Researcher: What surface does this nanobody cover on its target, a restriction endonuclease from the Bacillus cereus group?

Target: MDRYQFEEFVAQLFQNMGYKTEVTSSSGDYGIDVIARRKGLNIGIQAKRYSDKVPNKAVQEVIAGIAFYNLGRGLVITNNYYTKQAQNQAKSTNVLLWDRDILQQKLREVYGDMKNLDKRE

Starting nanobody: QVQLVESGGGLVQAGGSLRLSCAASGYSLGNLRVGWFRQAPGKEREGVAAMIEFVGFMLYADSVKGRFTISRDKGKNTVYLQMDSLKPEDTATYYCAAKKFPPRIPSFWQWGQGTQVTVSS

Modeller: A largely helical face, where the target's Phe9, Leu107, Tyr111, Met114 and Leu117 lie among polar and charged residues. Numbering runs sequentially along each chain, without an antibody scheme. All structures and outcomes here are computed predictions about the interface, not measurements.

Researcher: How does the opening round, Phe57→Ser with Arg104→Gly, affect affinity?

Modeller: Predicted affinity decreases. Phe57 in CDR2 rests against the target's Leu107 and Arg108, while Arg104 in CDR3 only grazes target Glu8. The variant cannot be placed reliably, and this round cannot separate the mutations. The starting design remains the template, our best so far.

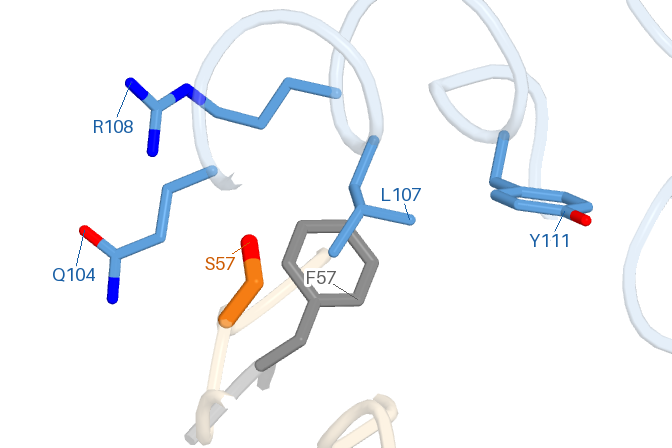
Phe57→Ser, with the old side chain gray, the new one orange, and target Gln104, Leu107, Arg108 and Tyr111 blue. Each close-up shows one of several predicted models, with close polar atoms joined by dashes; some don't hold up in repeat predictions, and the text doesn't count them.

Researcher: Does Lys99→Asn bind better or worse than the template?

Modeller: Worse; modelled binding drops. This CDR3 lysine forms a salt bridge with target Glu121 and a hydrogen bond to the backbone of target Arg120. Shorter, neutral asparagine plausibly cannot replace it, though the variant's pose is uncertain.

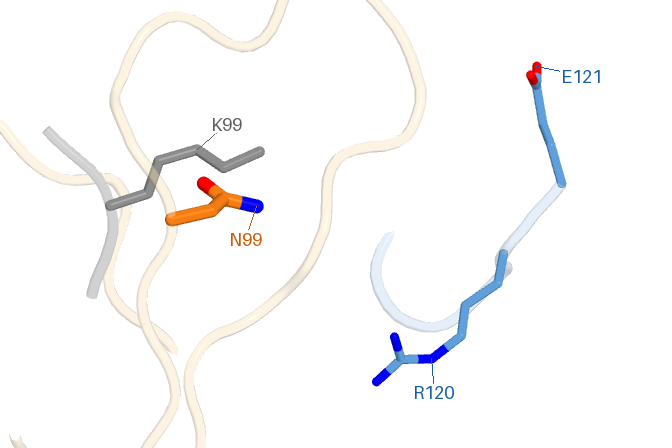
Lys99→Asn beside target Arg120 and Glu121.

Researcher: Does Val55→Ile damage the interface?

Modeller: No, binding is expected to hold. In CDR2, valine touches target Phe9 and Leu107, with a backbone hydrogen bond to Gln104. Isoleucine meets target Phe6, Phe9 and Asn79, moving that bond to Asn79, and binder Phe54 also reaches Phe6. The trade looks even, and the template keeps valine.

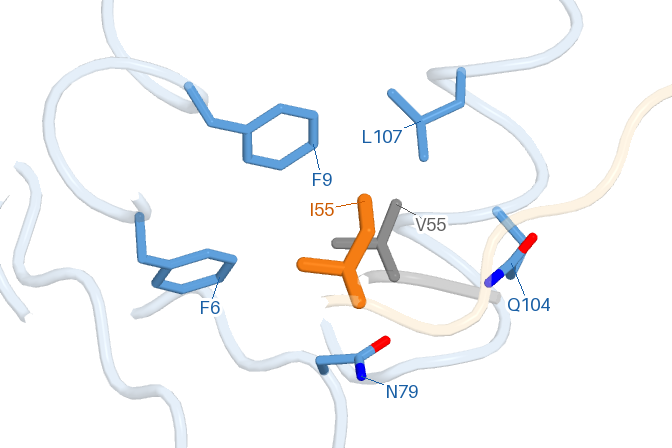
Val55→Ile among target Phe6, Phe9, Asn79, Gln104 and Leu107.

Researcher: What is the net effect of Val55→Ala?

Modeller: A predicted net loss in binding. No dependable pose emerges, but since isoleucine is tolerated, alanine is probably too small to fill the space by target Phe9 and Leu107.

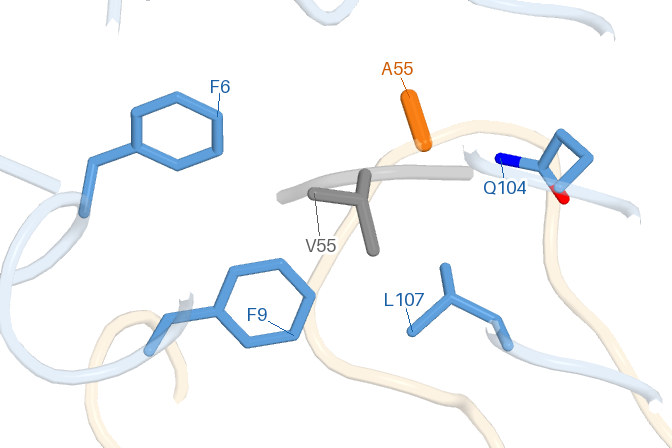
Val55→Ala laid onto the earlier pose, near target Phe6, Phe9, Gln104 and Leu107.

Researcher: Is binding gained or reduced with Phe57→Ile plus Lys99→Ile?

Modeller: Reduced, in the prediction. The binder gives up both the ring against target Leu107 and Arg108 and the charge facing Glu121. Either could be responsible, and the new contacts are unresolved.

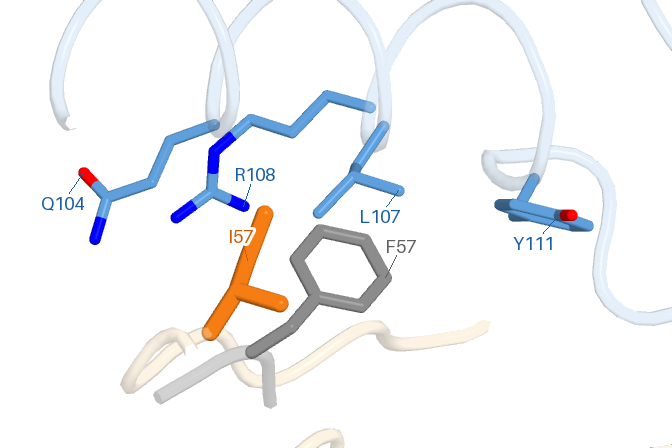
Phe57→Ile beside target Leu107 and Arg108.

Researcher: Does binding survive Phe57→Ser alone?

Modeller: No, it is predicted to weaken, even with binder Arg104 retained. The placement is uncertain, but small, polar serine presumably cannot cover target Leu107 and the hydrocarbon stem of Arg108.

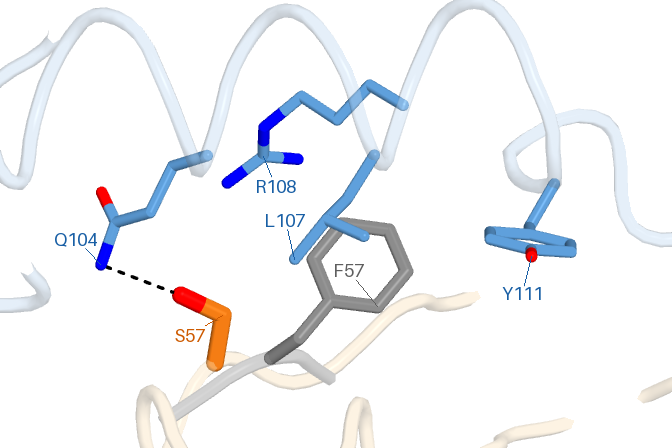
Phe57→Ser with target Gln104, Leu107, Arg108 and Tyr111.

Researcher: Evaluate the effect of Phe57→Gln on affinity.

Modeller: Computed affinity decreases, again without a trustworthy pose. Glutamine is longer than serine, which suggests that target Leu107 and Arg108 call for a broad nonpolar face as well as reach. The template is still the starting design.

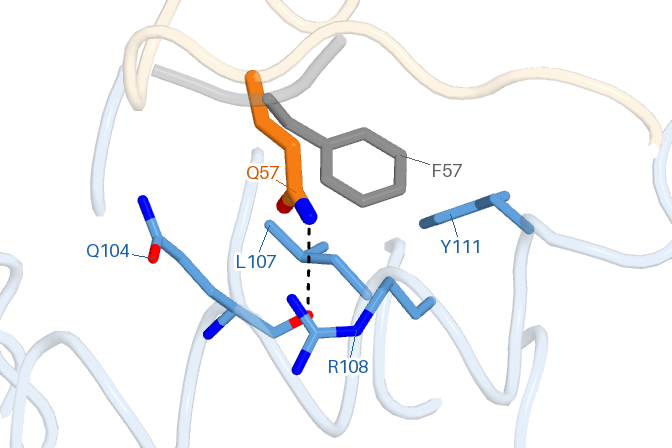
Phe57→Gln near target Leu107 and Arg108.

Researcher: I'm deciding whether to order Phe108→Pro. Is it better or worse?

Modeller: Better; predicted binding improves, and proline enters the template. Neither residue at this CDR3 position keeps steady contact with the target, but binder Arg33 gains a hydrogen bond to the backbone of target Tyr111. Proline restricts the backbone, so it may help by shaping the loop.

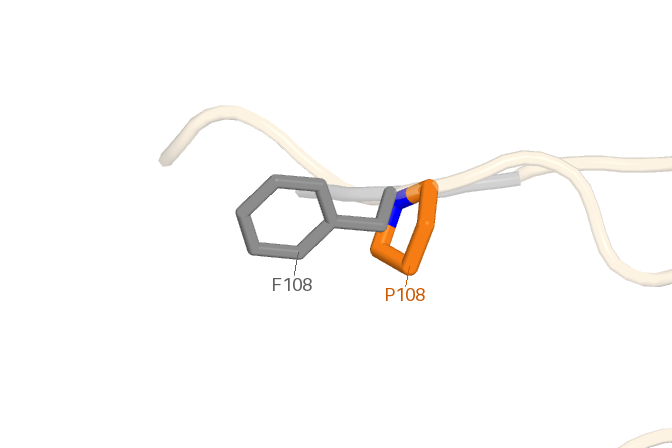
Phe108→Pro, with no target residue close enough to draw.

Researcher: Would Ser107→Thr harm the interface?

Modeller: No, it is expected to benefit binding, and it is carried forward. This CDR3 serine has no lasting target contact, and threonine only brushes target Glu121. Binder Val55 regains contact with target Leu107, but the local contacts explain little.

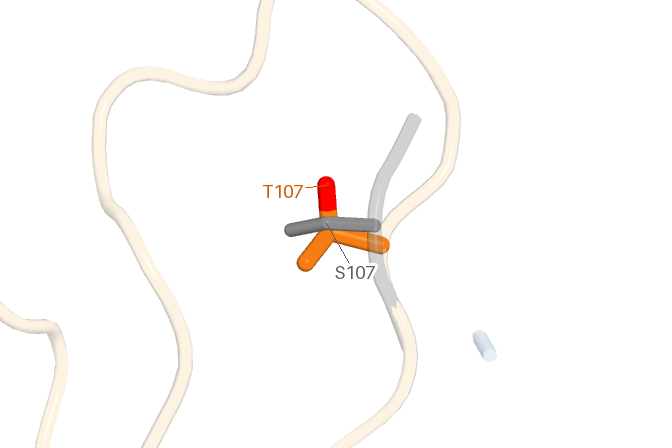
Ser107→Thr, with no target residue within drawing distance.

Researcher: What is the net result of Arg33→Tyr?

Modeller: A large net loss in modelled binding. The CDR1 arginine lies against target Tyr111 and hydrogen-bonds to its backbone. Tyrosine yields no reliable pose; a rigid, neutral ring probably cannot mimic that flexible chain and charged tip. Arginine stays.

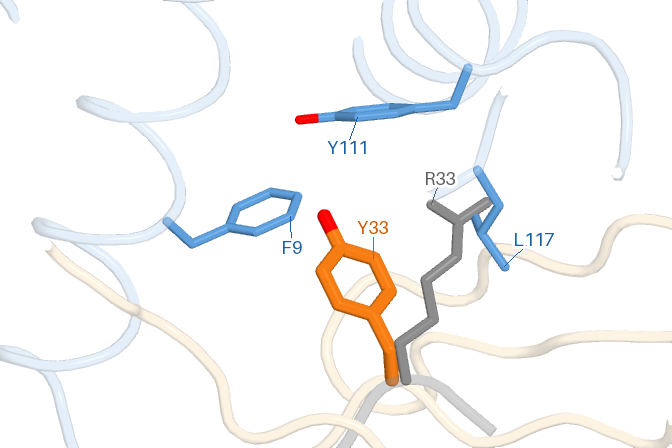
Arg33→Tyr near target Phe9, Tyr111 and Leu117.

Researcher: Is binding gained or reduced with Gly56→Thr?

Modeller: Neither; the prediction is about unchanged. Glycine in CDR2 skims target Gln104, whereas threonine makes a backbone hydrogen bond to it. Binder Phe54 picks up target Phe6, while binder Arg104 leaves target Glu8. These changes may cancel, and the template keeps glycine.

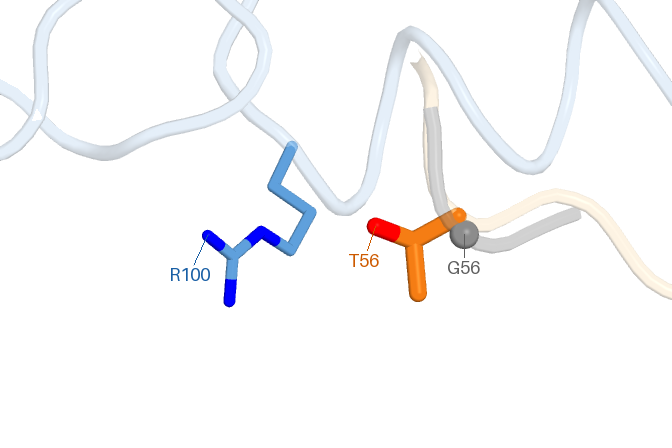
Gly56→Thr beside target Arg100.

Researcher: Does binding survive Pro102→Ser intact?

Modeller: Yes, and it is predicted to improve greatly, so serine joins the template. The CDR3 proline sits against target Glu8, Phe9 and Gln12. Serine instead makes a backbone hydrogen bond to Gln12, possibly using the amide hydrogen that proline lacks. Binder Asn31 and Ile52 gain contact with target Met1 and Phe9, respectively, and binder Arg33 moves its hydrogen bond from the backbone of target Tyr111 to that of Leu117. Binder Phe101 and Arg104 lose target Tyr111 and Glu8, so the benefit may reflect a wider rearrangement.

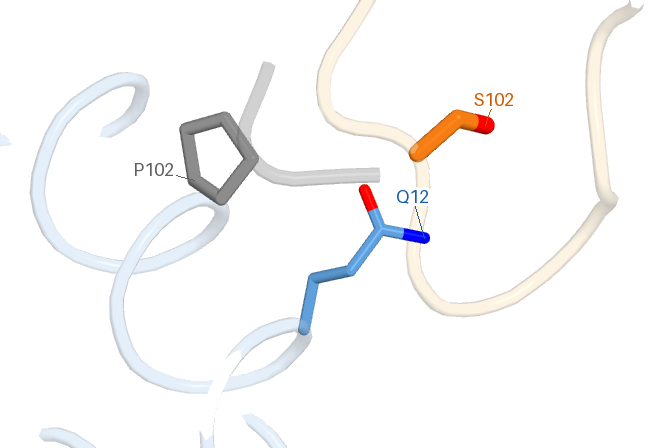
Pro102→Ser beside target Gln12, with the old binder laid onto the new pose.

Researcher: Evaluate a round combining Gly56→Asp and Trp109→Ala.

Modeller: Predicted affinity increases, and both mutations are kept. Where glycine hardly reaches target Arg100 and Gln104, aspartate lies against Arg100, forms a salt bridge with it, and makes a backbone hydrogen bond to Gln104. In CDR3, tryptophan's contact with target Asp118 gives way to alanine's with Leu117. Binder Arg33 also settles on Leu117, and binder Phe37 and Ala50 on target Met114, although Phe37 leaves Asp118 and binder Lys99 loses its bridge to target Glu121. Neither mutation can be credited alone.

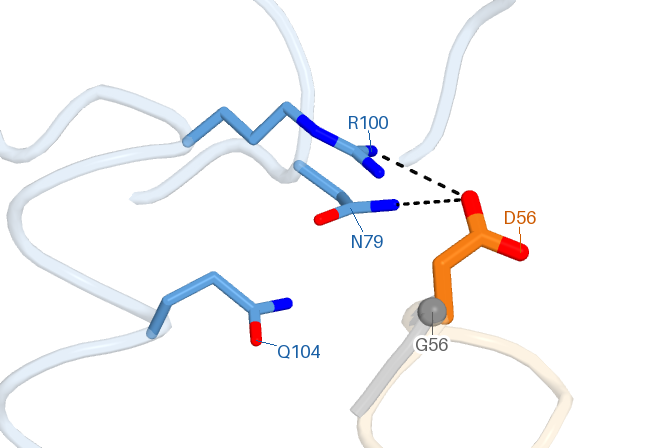
Gly56→Asp with target Asn79, Arg100 and Gln104.

Researcher: Would Ser102→Ile bind better or worse than this template?

Modeller: Worse; computed binding drops, so serine stays. The backbone bond to target Gln12 persists, but neighbouring binder Pro103 loses its contact with Gln12 and its backbone bond to target Gln15. New contacts elsewhere, including binder Arg104 bonding to Gln15, apparently do not compensate. The bulky, branched side chain may unseat the loop.

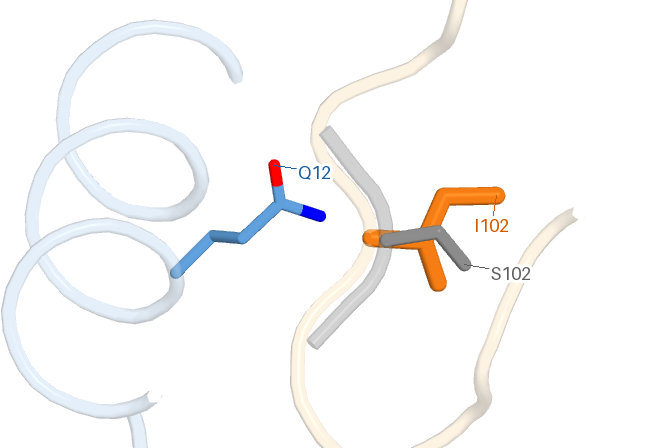
Ser102→Ile beside target Gln12.

Researcher: Do Tyr27→Arg and Phe54→Asn together damage the interface?

Modeller: Yes, predicted binding suffers badly. Phe54 in CDR2 nestles against target Met1, Phe6 and Phe9, with a backbone hydrogen bond to Arg49; asparagine retains only Met1. In CDR1, tyrosine has no stable target contact and arginine just grazes target Gln5. Binder Phe57 gains target Tyr111. Losing the Phe54 ring is the likelier cause, though it is not isolated. Neither mutation is kept.

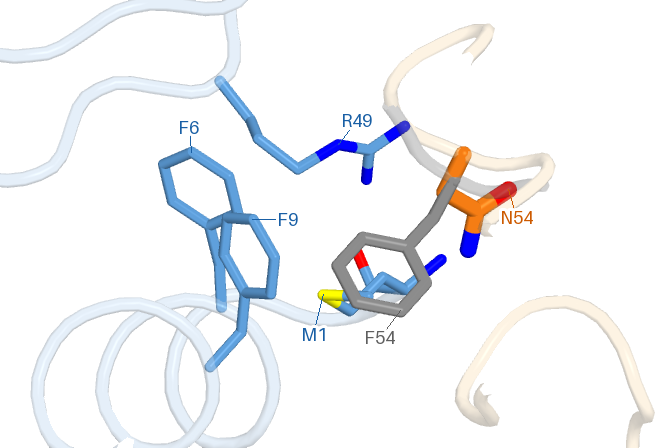
Phe54→Asn among target Met1, Phe6, Phe9 and Arg49.

Researcher: What is the net effect of Asp56→Glu?

Modeller: No net effect is predicted. Glutamate keeps the contact and salt bridge with target Arg100 but drops the backbone bond to Gln104, suggesting that either acid's length suits this site. The template retains aspartate.

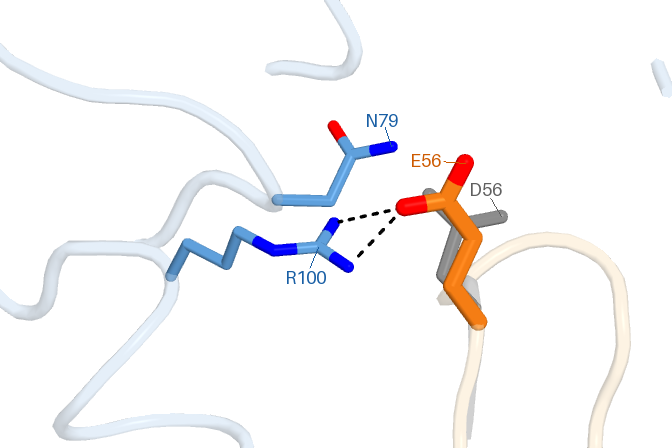
Asp56→Glu near target Asn79 and Arg100.

Researcher: Is binding gained or reduced with Ile52→Leu?

Modeller: Sharply reduced, by prediction. Isoleucine in CDR2 contacts target Phe9 and Tyr111. Leucine adds Leu107, but the binder shifts. Its Asn31, Arg33 and Phe37 lose target Met1, Tyr111 and Met114, respectively, while its Glu53, Phe54 and Leu59 find new contacts. Moving the side chain's branch point seems to disturb the wider fit, so isoleucine stays.

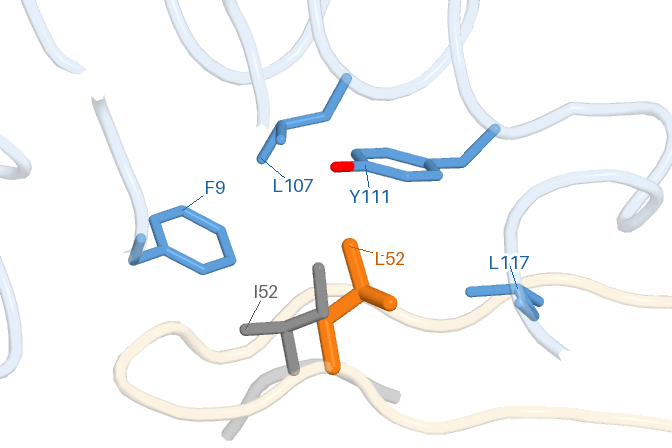
Ile52→Leu among target Phe9, Leu107, Tyr111 and Leu117.

Researcher: Which design is best overall?

Modeller: The one carrying Gly56→Asp, Pro102→Ser, Ser107→Thr, Phe108→Pro and Trp109→Ala. It is predicted to bind far better than the start, with a confidently modelled interface.

Its sequence: QVQLVESGGGLVQAGGSLRLSCAASGYSLGNLRVGWFRQAPGKEREGVAAMIEFVDFMLYADSVKGRFTISRDKGKNTVYLQMDSLKPEDTATYYCAAKKFSPRIPTPAQWGQGTQVTVSS

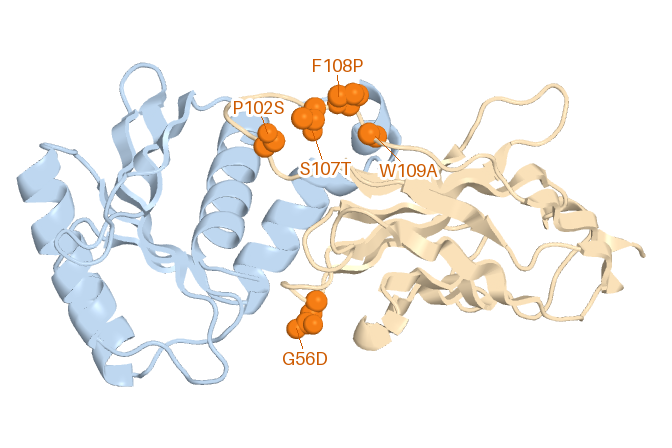
The whole final complex, with the target pale blue, the binder pale orange, and side chains that differ from the start as orange spheres.

Researcher: What does this target want from a binder?

Modeller: The predictions favor a hydrophobic CDR2 over target Phe6, Phe9, Leu107 and Tyr111: isoleucine at binder position 52, valine or isoleucine at 55, and phenylalanine at 57 and probably 54. Around that core, they favor binder Arg33 against target Tyr111, lysine over asparagine at 99, and a small residue such as serine at 102, its backbone bonding to target Gln12. An acid at 56 facing target Arg100 is favored in combination with alanine at 109, while binder Thr107 and Pro108 seem to help indirectly.

They argue against shrinking 55, making 57 polar, and placing tyrosine at 33 or isoleucine at 102. Shape appears to matter as well as hydrophobicity, since even leucine in place of isoleucine at 52 carries a large predicted cost.